# Substitutions in a minibinder against a DUF2750 protein

The target is a DUF2750 domain-containing protein from Aquitalea magnusonii.

Target sequence: MILRRIENIFKLDSRLRFDYFIRKVVDFEVVWGLYGTGWAASIVNGEEVIPFWPEEEFARICADGEWKGFSAKAILLDNFLLKWLPGMKRDGRRSAVFPNVDGKAVVVDVDELYDLIVCEKKQYE

Starting binder sequence: QVKRNPDGGNTYSFFLVKIDLTLRNSKGEEFTFHIKQVFMIEPDLLSDEEIEEEVREAYRAAIAAAMAEAGVDDEELLEELLERFLNQ

In silico complex, binder last:
């Protein structure tokens, strides 16, 4: 059952996974990255991006290939919004949101990601 | 490159450690690593010298982890590789 849910969600196209990510990180108040000695990163068309997942198990499943042996590591949503995204903007980095096992993801500007998360948060106030 | 926040405010900065490395252990097994990891730092809390040390230790940690996975325990090699990648 859990494997079927995970497989079904990973089969969603990247836009639908992006929408899922926004809802779930607000609902759970946590964002997940992959952590080895440092945080997982990739280079897409010469651009340095950092991948994030909405739930631990999705991140763990993507800990393969170049990220084999990495662990899922939680980032509190408030810390993500107040320190991570601003720092990534200053450094010129974007986010790869909810990569699937093939590494496909929406790559998004940190300002857009910030605004969408804040907009979603307001629905719970 | 590590950037400070000129307007104040304490945010993170991230620097990329990118290492391509092939290691051979004592059994003759070969391991190839393509390391791409970002390390978080709080540059507004650190001096220039402290930032340089954070970068050095990030490279050291990444190389040491690769050597451990390959089964290579050689401190002289670690220091040699560290100097190589810091000077690239």
């Amino acid at each position: 059952m859990i494997l079927r849910r995970i497989e079904n969600i990973f089969k969603l196209d990247s836009r639908l996974r992006f929408d899922y990510f926004i809802r779930k990180v607000v609902d759970f108040e946590v964002v997940w990255g992959l952590y080895g000695t440092g945080w997982a990163a990739s280079i897409v068309n010469g651009e340095e991006v950092i991948p994030f997942w909405p739930e631990e198990e999705f991140a763990r499943i993507c800990a393969d290939g170049e990220w084999k042996g990495f662990s899922a590591k939680a980032i509190l949503l408030d810390n993500f919004l107040l320190k991570w995204l601003p720092g990534m903007k200053r450094d010129g980095r974007r986010s790869a949101v909810f990569p699937n096992v093939d590494g496909k993801a929406v790559v998004v500007d940190v300002d857009e990601l910030y605004d969408l998360i804040v907009c979603e948060k307001k629905q719970y106030e | 490159q590590v950037k400070r926040n000129p307007d104040g405010g304490n945010t993170y900065s991230f620097f990329l450690v990118k290492i391509d490395l092939t290691l051979r252990n004592s059994k003759g097994e070969e391991f190839t690593f393509h390391i791409k990891q970002v390390f978080m730092i709080e540059p507004d809390l650190l001096s220039d010298e402290e930032i340089e040390e954070e970068v050095r230790e990030a490279y050291r940690a990444a190389i040491a982890a690769a050597m451990a996975e390959a089964g290579v325990d050689d401190e002289e090699l670690l220091e040699e590789l560290l100097e190589r990648f810091l000077n690239q």

All structures and binding outcomes here come from computational prediction, and none has been measured experimentally.

## The binder's strands and adjoining loops

Trial 1 combines V38F and P43G, and predicted binding is greatly reduced. V38, in the binder's second strand, pairs its backbone with target W39 and packs against W39 and I50, while loop residue P43 only grazes target R90. The variant cannot be placed reliably on the target. Phenylalanine may overfill the valine's space, although glycine could also loosen the loop.

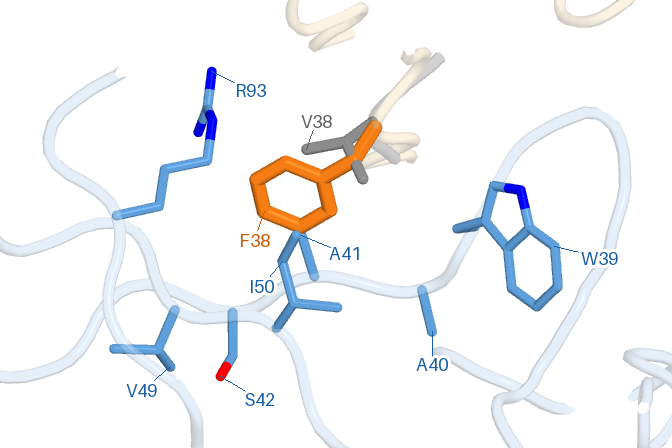
V38F near target W39, I50 and R93, overlaid on the earlier pose, with the old side chain gray, the new one orange and target residues blue. Here and below, any dashes link polar atoms that lie close in one sampled model; the text goes by what most predictions agree on, which may be fewer bonds.

In trial 2, T11G with Q37F is predicted to bind much worse. Glycine gives up the packing of loop residue T11 against target P86. In the second strand, Q37 hydrogen-bonds to the backbone of target T37 and G38, whereas phenylalanine can only pack there. Binder K36 also loses its backbone bond to target A41, suggesting disturbed strand pairing.

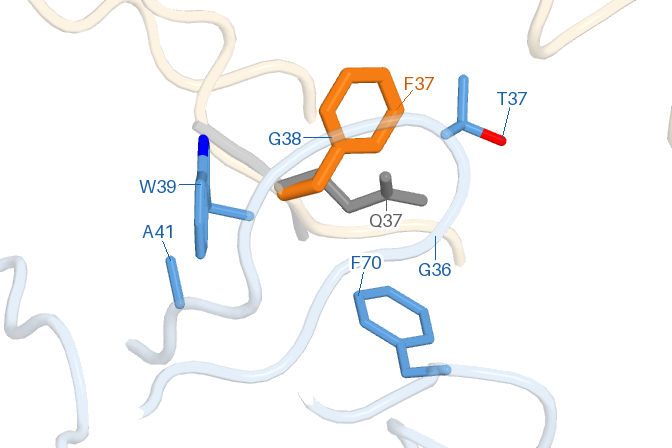
Q37F beside target T37, G38 and F70.

F14H and P43I, in trial 3, severely impair predicted binding. F14, in the first strand, lies against target W84, G87 and M88, with its backbone bonded to D91 and R93. No dependable binding mode emerges for the variant. Polar histidine probably suits this hydrophobic patch poorly, though the loop substitution may contribute.

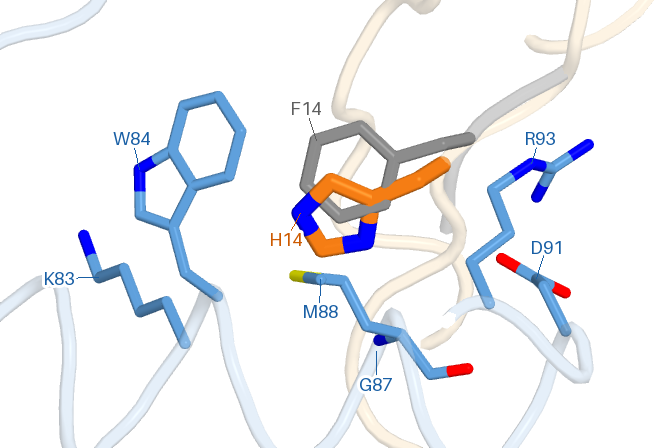
F14H among target W84, G87 and M88.

Trial 4 introduces T11F and K36V and is predicted to bind better. F11 still packs on target P86 but gives up the threonine's hydrogen bond to R90. V36 forfeits the lysine's salt bridge to target E66, keeps the backbone bond to A41 and packs against A41, S42 and I43. Valine's preference for strands and the added nonpolar contact may outweigh the lost polar interactions. Both substitutions enter the incumbent, the best design so far.

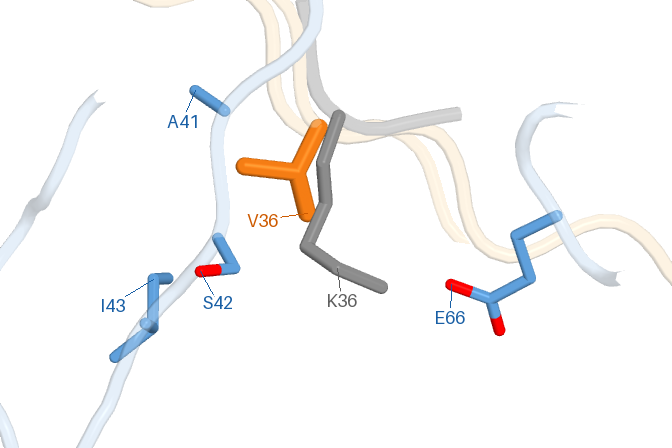
K36V with target A41, S42, I43 and E66.

## The N-terminal loop and the target's helical face

With K3A and F11Y in trial 5, predicted binding is essentially unchanged, and the incumbent stays. Loop residue K3 only brushes target R90 and D91, so alanine removes little. Y11 retains the packing on target P86 and adds a backbone bond to R90, suggesting that either ring fits here.

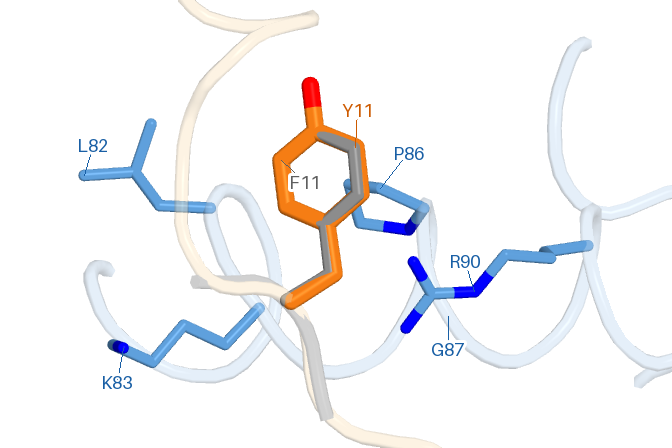
F11Y next to target P86 and R90.

Trial 6 pairs Y12F with F14Y and is predicted to bind far worse. Without its hydroxyl, loop residue 12 loses contact with target N79, though it still packs on K83 and W84. Y14 keeps the phenylalanine's contacts but brings a polar group to the hydrophobic patch. Either the missing hydroxyl or the added one could be responsible.

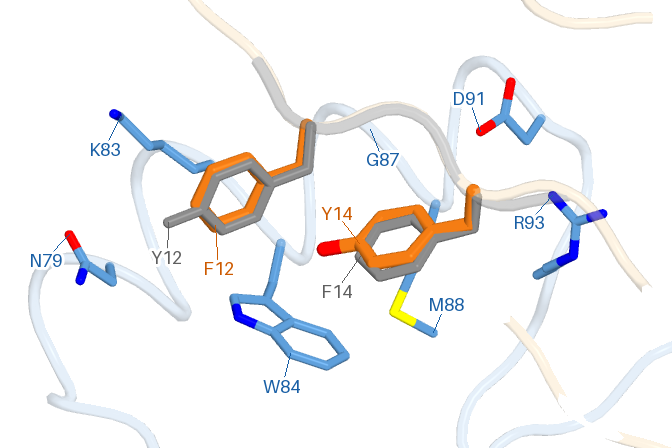
Y12F and F14Y along target N79, K83, W84 and M88.

Predicted binding also falls sharply in trial 7, with K3S and F14W. Serine loses only marginal contacts. W14 touches the same target residues as F14, but binder Y12 loses its backbone bond to target K83, and binder Q37 its packing on target W39. The larger ring may displace its neighbours.

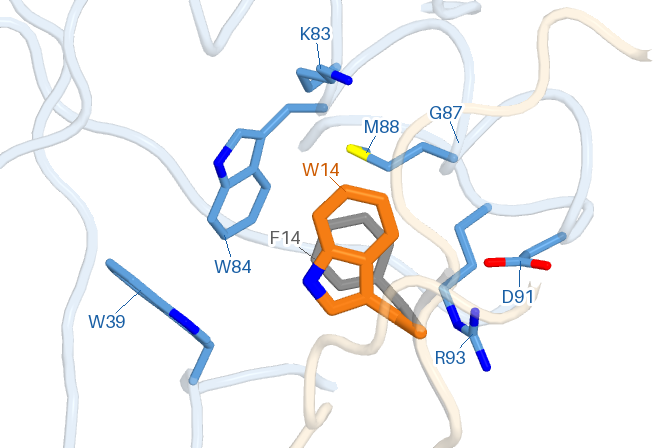
F14W against target W84, G87 and M88.

Trial 8, K3E with E42D, is predicted to impair binding. Both loop positions go from slight contact to nothing persistent: K3 with target R90 and D91, and E42 with target K83. Binder D44 gains a salt bridge to K83, while binder V38 loses its packing on target R93. These small shifts offer no clear explanation.

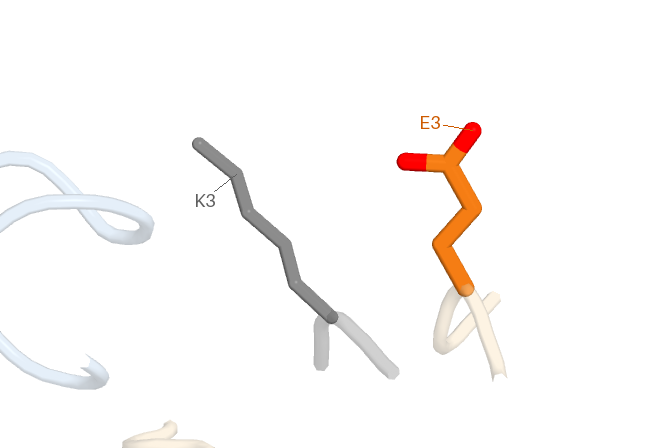
K3E, with the old binder overlaid on the new pose and no target residue near enough to draw.

## The target's T37 loop and nearby strands

In trial 9, L16H and Q37F are predicted to make binding much worse. L16, in the first strand, packs on target E48, while Q37 hydrogen-bonds to target T37 and G38. The variant has no well-defined position on the target. Losing the glutamine's amide is a plausible cause, but its effect cannot be separated from the histidine's.

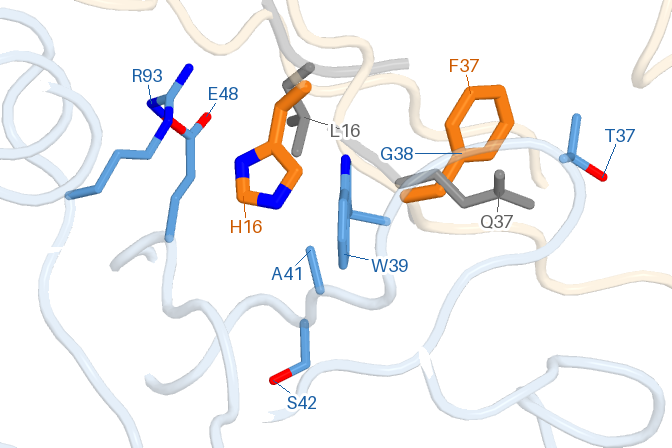
L16H and Q37F near target T37, G38 and E48.

K3H with Q37Y reduces predicted binding in trial 10. H3 makes no lasting contact. Y37 packs on target T37 and G38 without reproducing the glutamine's hydrogen bonds, despite its hydroxyl. Binder V36 also loses its backbone bond to target A41, so a bulky ring again appears to disturb the strand pairing.

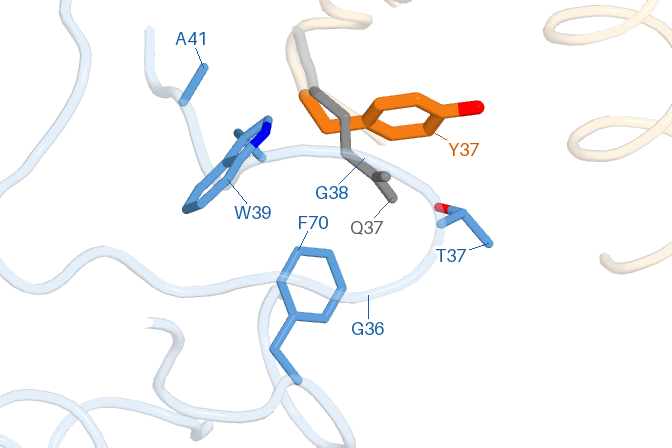
Q37Y beside target T37, G38 and F70.

Trial 11 brings F15Y and A65N, and predicted binding is improved. First-strand residue 15 only skims target R93 with either ring. In the binder's helix, the longer N65 packs on target T37, which alanine hardly reached. Binder K3 gains a salt bridge to target D91, while binder F39 loses contact with target T37 and G38. The new contacts may explain the gain, though neither substitution is tested alone. This variant becomes the incumbent.

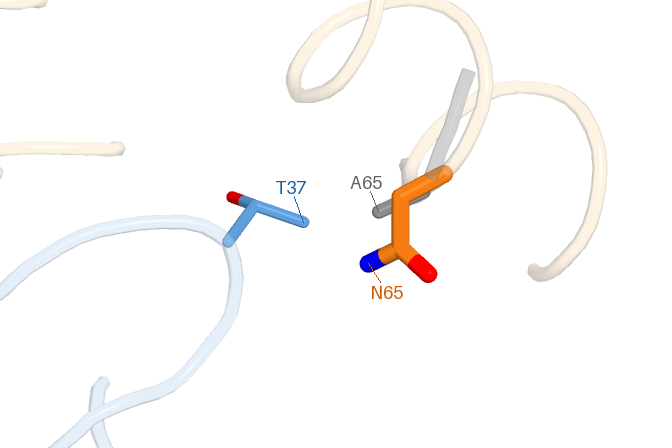
A65N next to target T37.

Trial 12, with R4Y and K18P, is predicted to bind far worse. Loop residue R4 scarcely meets the target, whereas Y4 packs against target L85, P86, K89, D111 and Y114. However, P18 loses the lysine's packing on target I43, and binder K3 loses its salt bridge to D91. Proline may distort the first strand at this position, and the tyrosine's new contacts evidently do not rescue the variant.

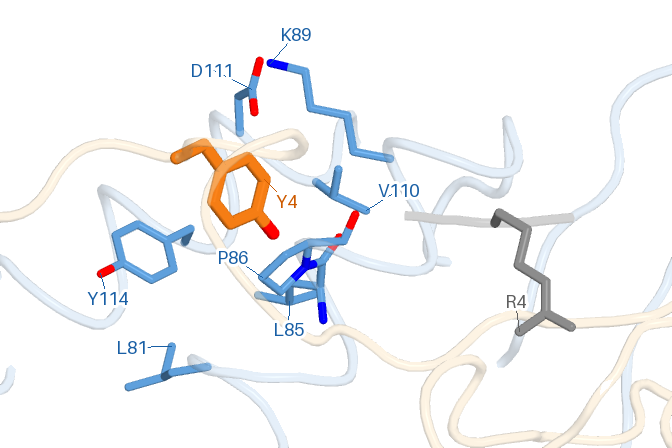
R4Y among target L85, P86, K89, D111 and Y114, with the old binder overlaid on the new pose.

In trial 13, K18A and Q37F are predicted to bind worse than the incumbent. Alanine hardly reaches target I43, and F37 again replaces hydrogen bonds to target T37 and G38 with packing. The backbone bond from binder V36 to target A41 disappears, as does the packing of binder N65 on T37. The recurring pattern suggests that this site needs a slim polar side chain.

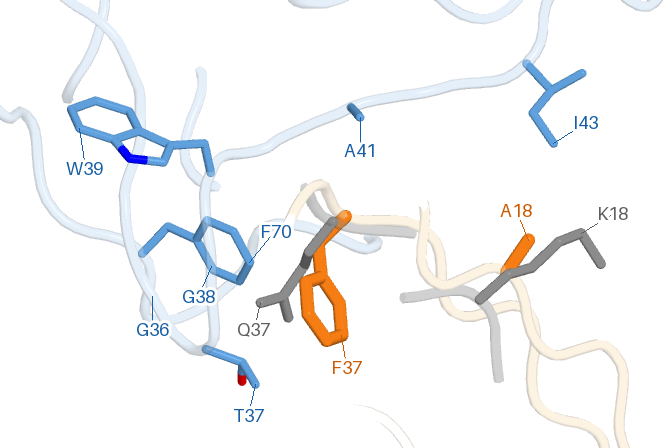
K18A and Q37F with target T37, G38 and I43.

## The patch around target W84 and M88

K3D and F14W, in trial 14, greatly reduce predicted binding. In this incumbent, K3 forms a salt bridge with target D91, which aspartate would be expected to repel. Tryptophan may again crowd the space that F14 fills against target W84, G87, M88 and R93. The variant's placement is too uncertain to check either idea.

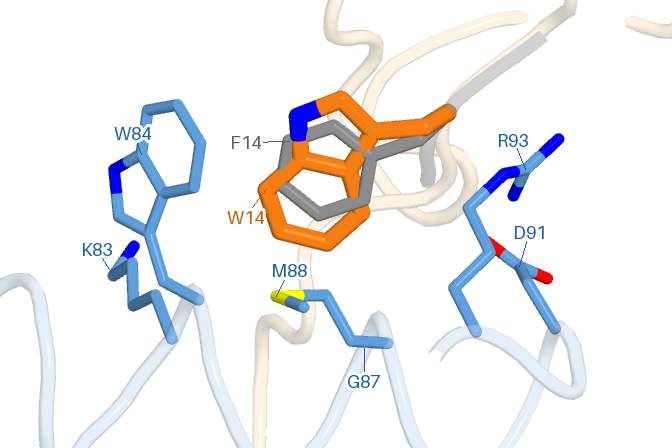
F14W near target W84, M88, D91 and R93.

Trial 15 tests F11Q and F14M and is predicted to bind much worse. Q11 packs on target P86 and R90, and M14 retains all the phenylalanine's partners, so the contacts alone explain little. Flat, rigid rings may fit these surfaces more closely than flexible side chains do.

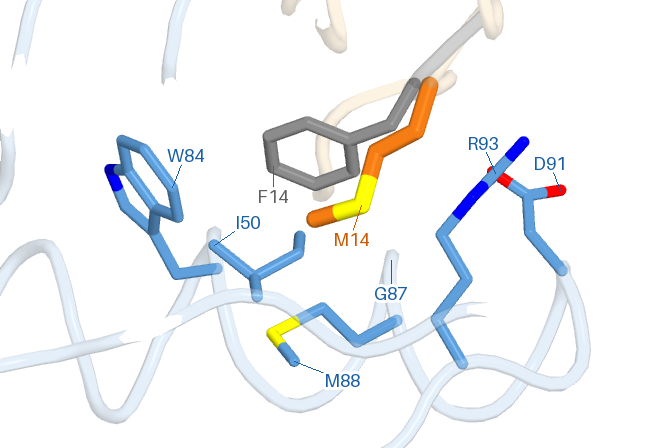
F14M among target I50, W84, G87 and M88.

## The strand contacts and flanking loops

In trial 16, L16P with F39N is predicted to improve binding. P16 packs on target E48, as leucine did. In the second strand, F39 has no stable contact in the incumbent, whereas N39 hydrogen-bonds to the backbone of target T37. Binder K3 moves from target D91 to R90, where binder F11 also gains contacts. The amide's new bond is a plausible source of the gain, although proline may help shape the backbone. Both substitutions are carried forward.

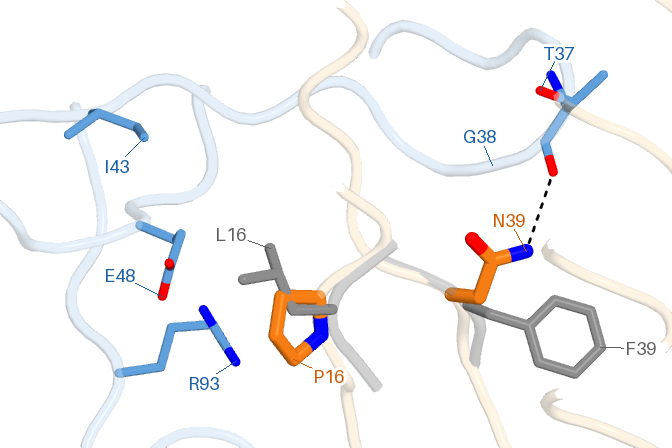
L16P and F39N near target T37, G38 and E48.

Trial 17 combines V36K with Q37F, and predicted binding drops steeply. The restored lysine recovers its salt bridge to target E66 but lacks the valine's backbone bond to A41 and packing on A41 and I43. F37 loses the glutamine's hydrogen bonds to target T37. Binder N39 also loses its bond to T37, and binder K18 its salt bridge to target E48, suggesting that one charge pair cannot replace a well-seated strand.

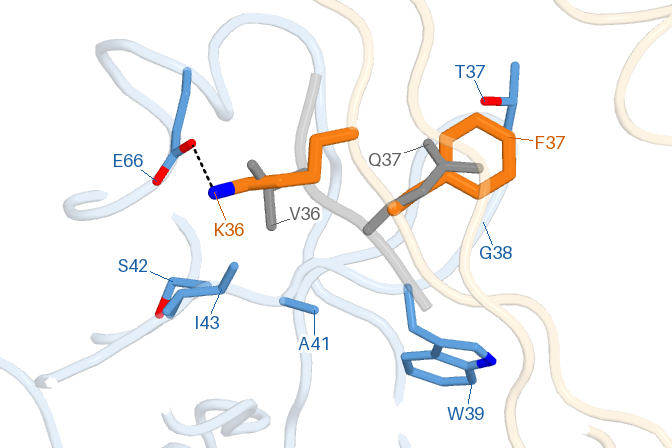
V36K and Q37F along target T37, A41, I43 and E66.

N10Y and A62S, in trial 18, are predicted to impair binding. Loop residue N10 forms a backbone hydrogen bond with target K83, which Y10 only grazes. In the helix, S62 gains a hydrogen bond to target T37, which alanine scarcely contacts. The cost may lie in a changed loop conformation, or in serine's weaker preference for helices.

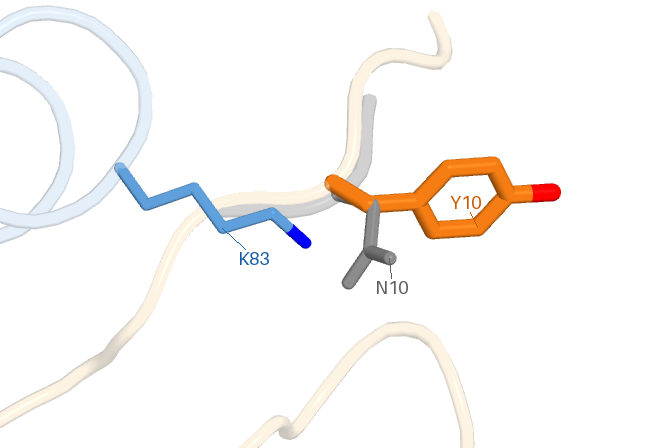
N10Y beside target K83.

Trial 19, N5V with Y12E, is predicted to bind far worse. Loop residue N5 has only a glancing contact with target R90. Y12, by contrast, packs on target N79, K83 and W84 and hydrogen-bonds to N79, K83 and R90. The variant finds no convincing placement, probably because glutamate cannot replace the aromatic packing, even with positively charged K83 nearby.

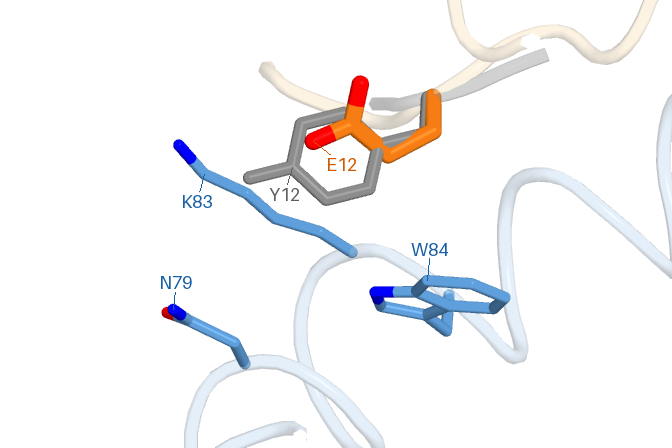
Y12E near target N79, K83 and W84.

## What the predictions favor for this target

The best design comes from trial 16 and carries T11F, F15Y, L16P, K36V, F39N and A65N. It is predicted to bind far better than the starting design, with a confidently modelled interface.

Final binder sequence: QVKRNPDGGNFYSFYPVKIDLTLRNSKGEEFTFHIVQVNMIEPDLLSDEEIEEEVREAYRAAIANAMAEAGVDDEELLEELLERFLNQ

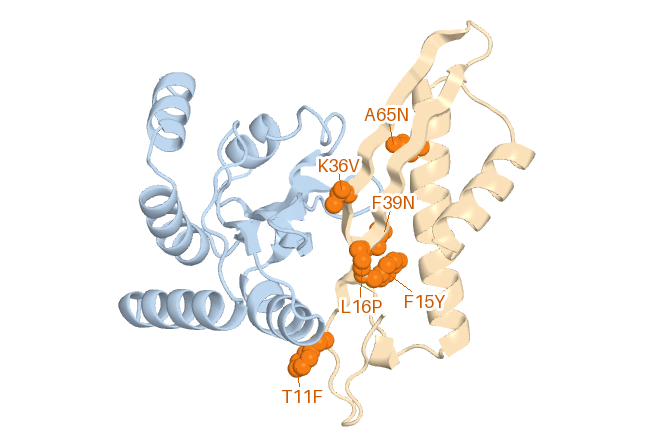
The final complex, with the target pale blue, the binder pale orange and side chains that differ from the start as orange spheres.

Because every trial changes two residues, preferences at single positions are inferences. Against the target's helical face, the predictions favor an aromatic cluster: phenylalanine or tyrosine at binder position 11 over target P86, tyrosine at 12 against N79, K83 and W84, and phenylalanine at 14 against I50, W84 and M88. Position 14 appears especially selective, as every variant with histidine, tyrosine, tryptophan or methionine there is predicted to bind far worse.

Along the binder's second strand, the predictions favor compact valines at 36 and 38, whose backbones pair with target A41 and W39. Amide side chains suit the loop around target T37, with Q37 and N39 supplying hydrogen bonds and N65 packing alongside. In the first strand, proline is accommodated at 16, and a lysine at 18 can pair with target E48.

The predictions argue against aromatic rings at binder position 37, and more tentatively against phenylalanine at 38, glutamate at 12 and proline or alanine at 18. They give little support to adding peripheral contacts or salt bridges at the expense of the strand pairing and the aromatic cluster.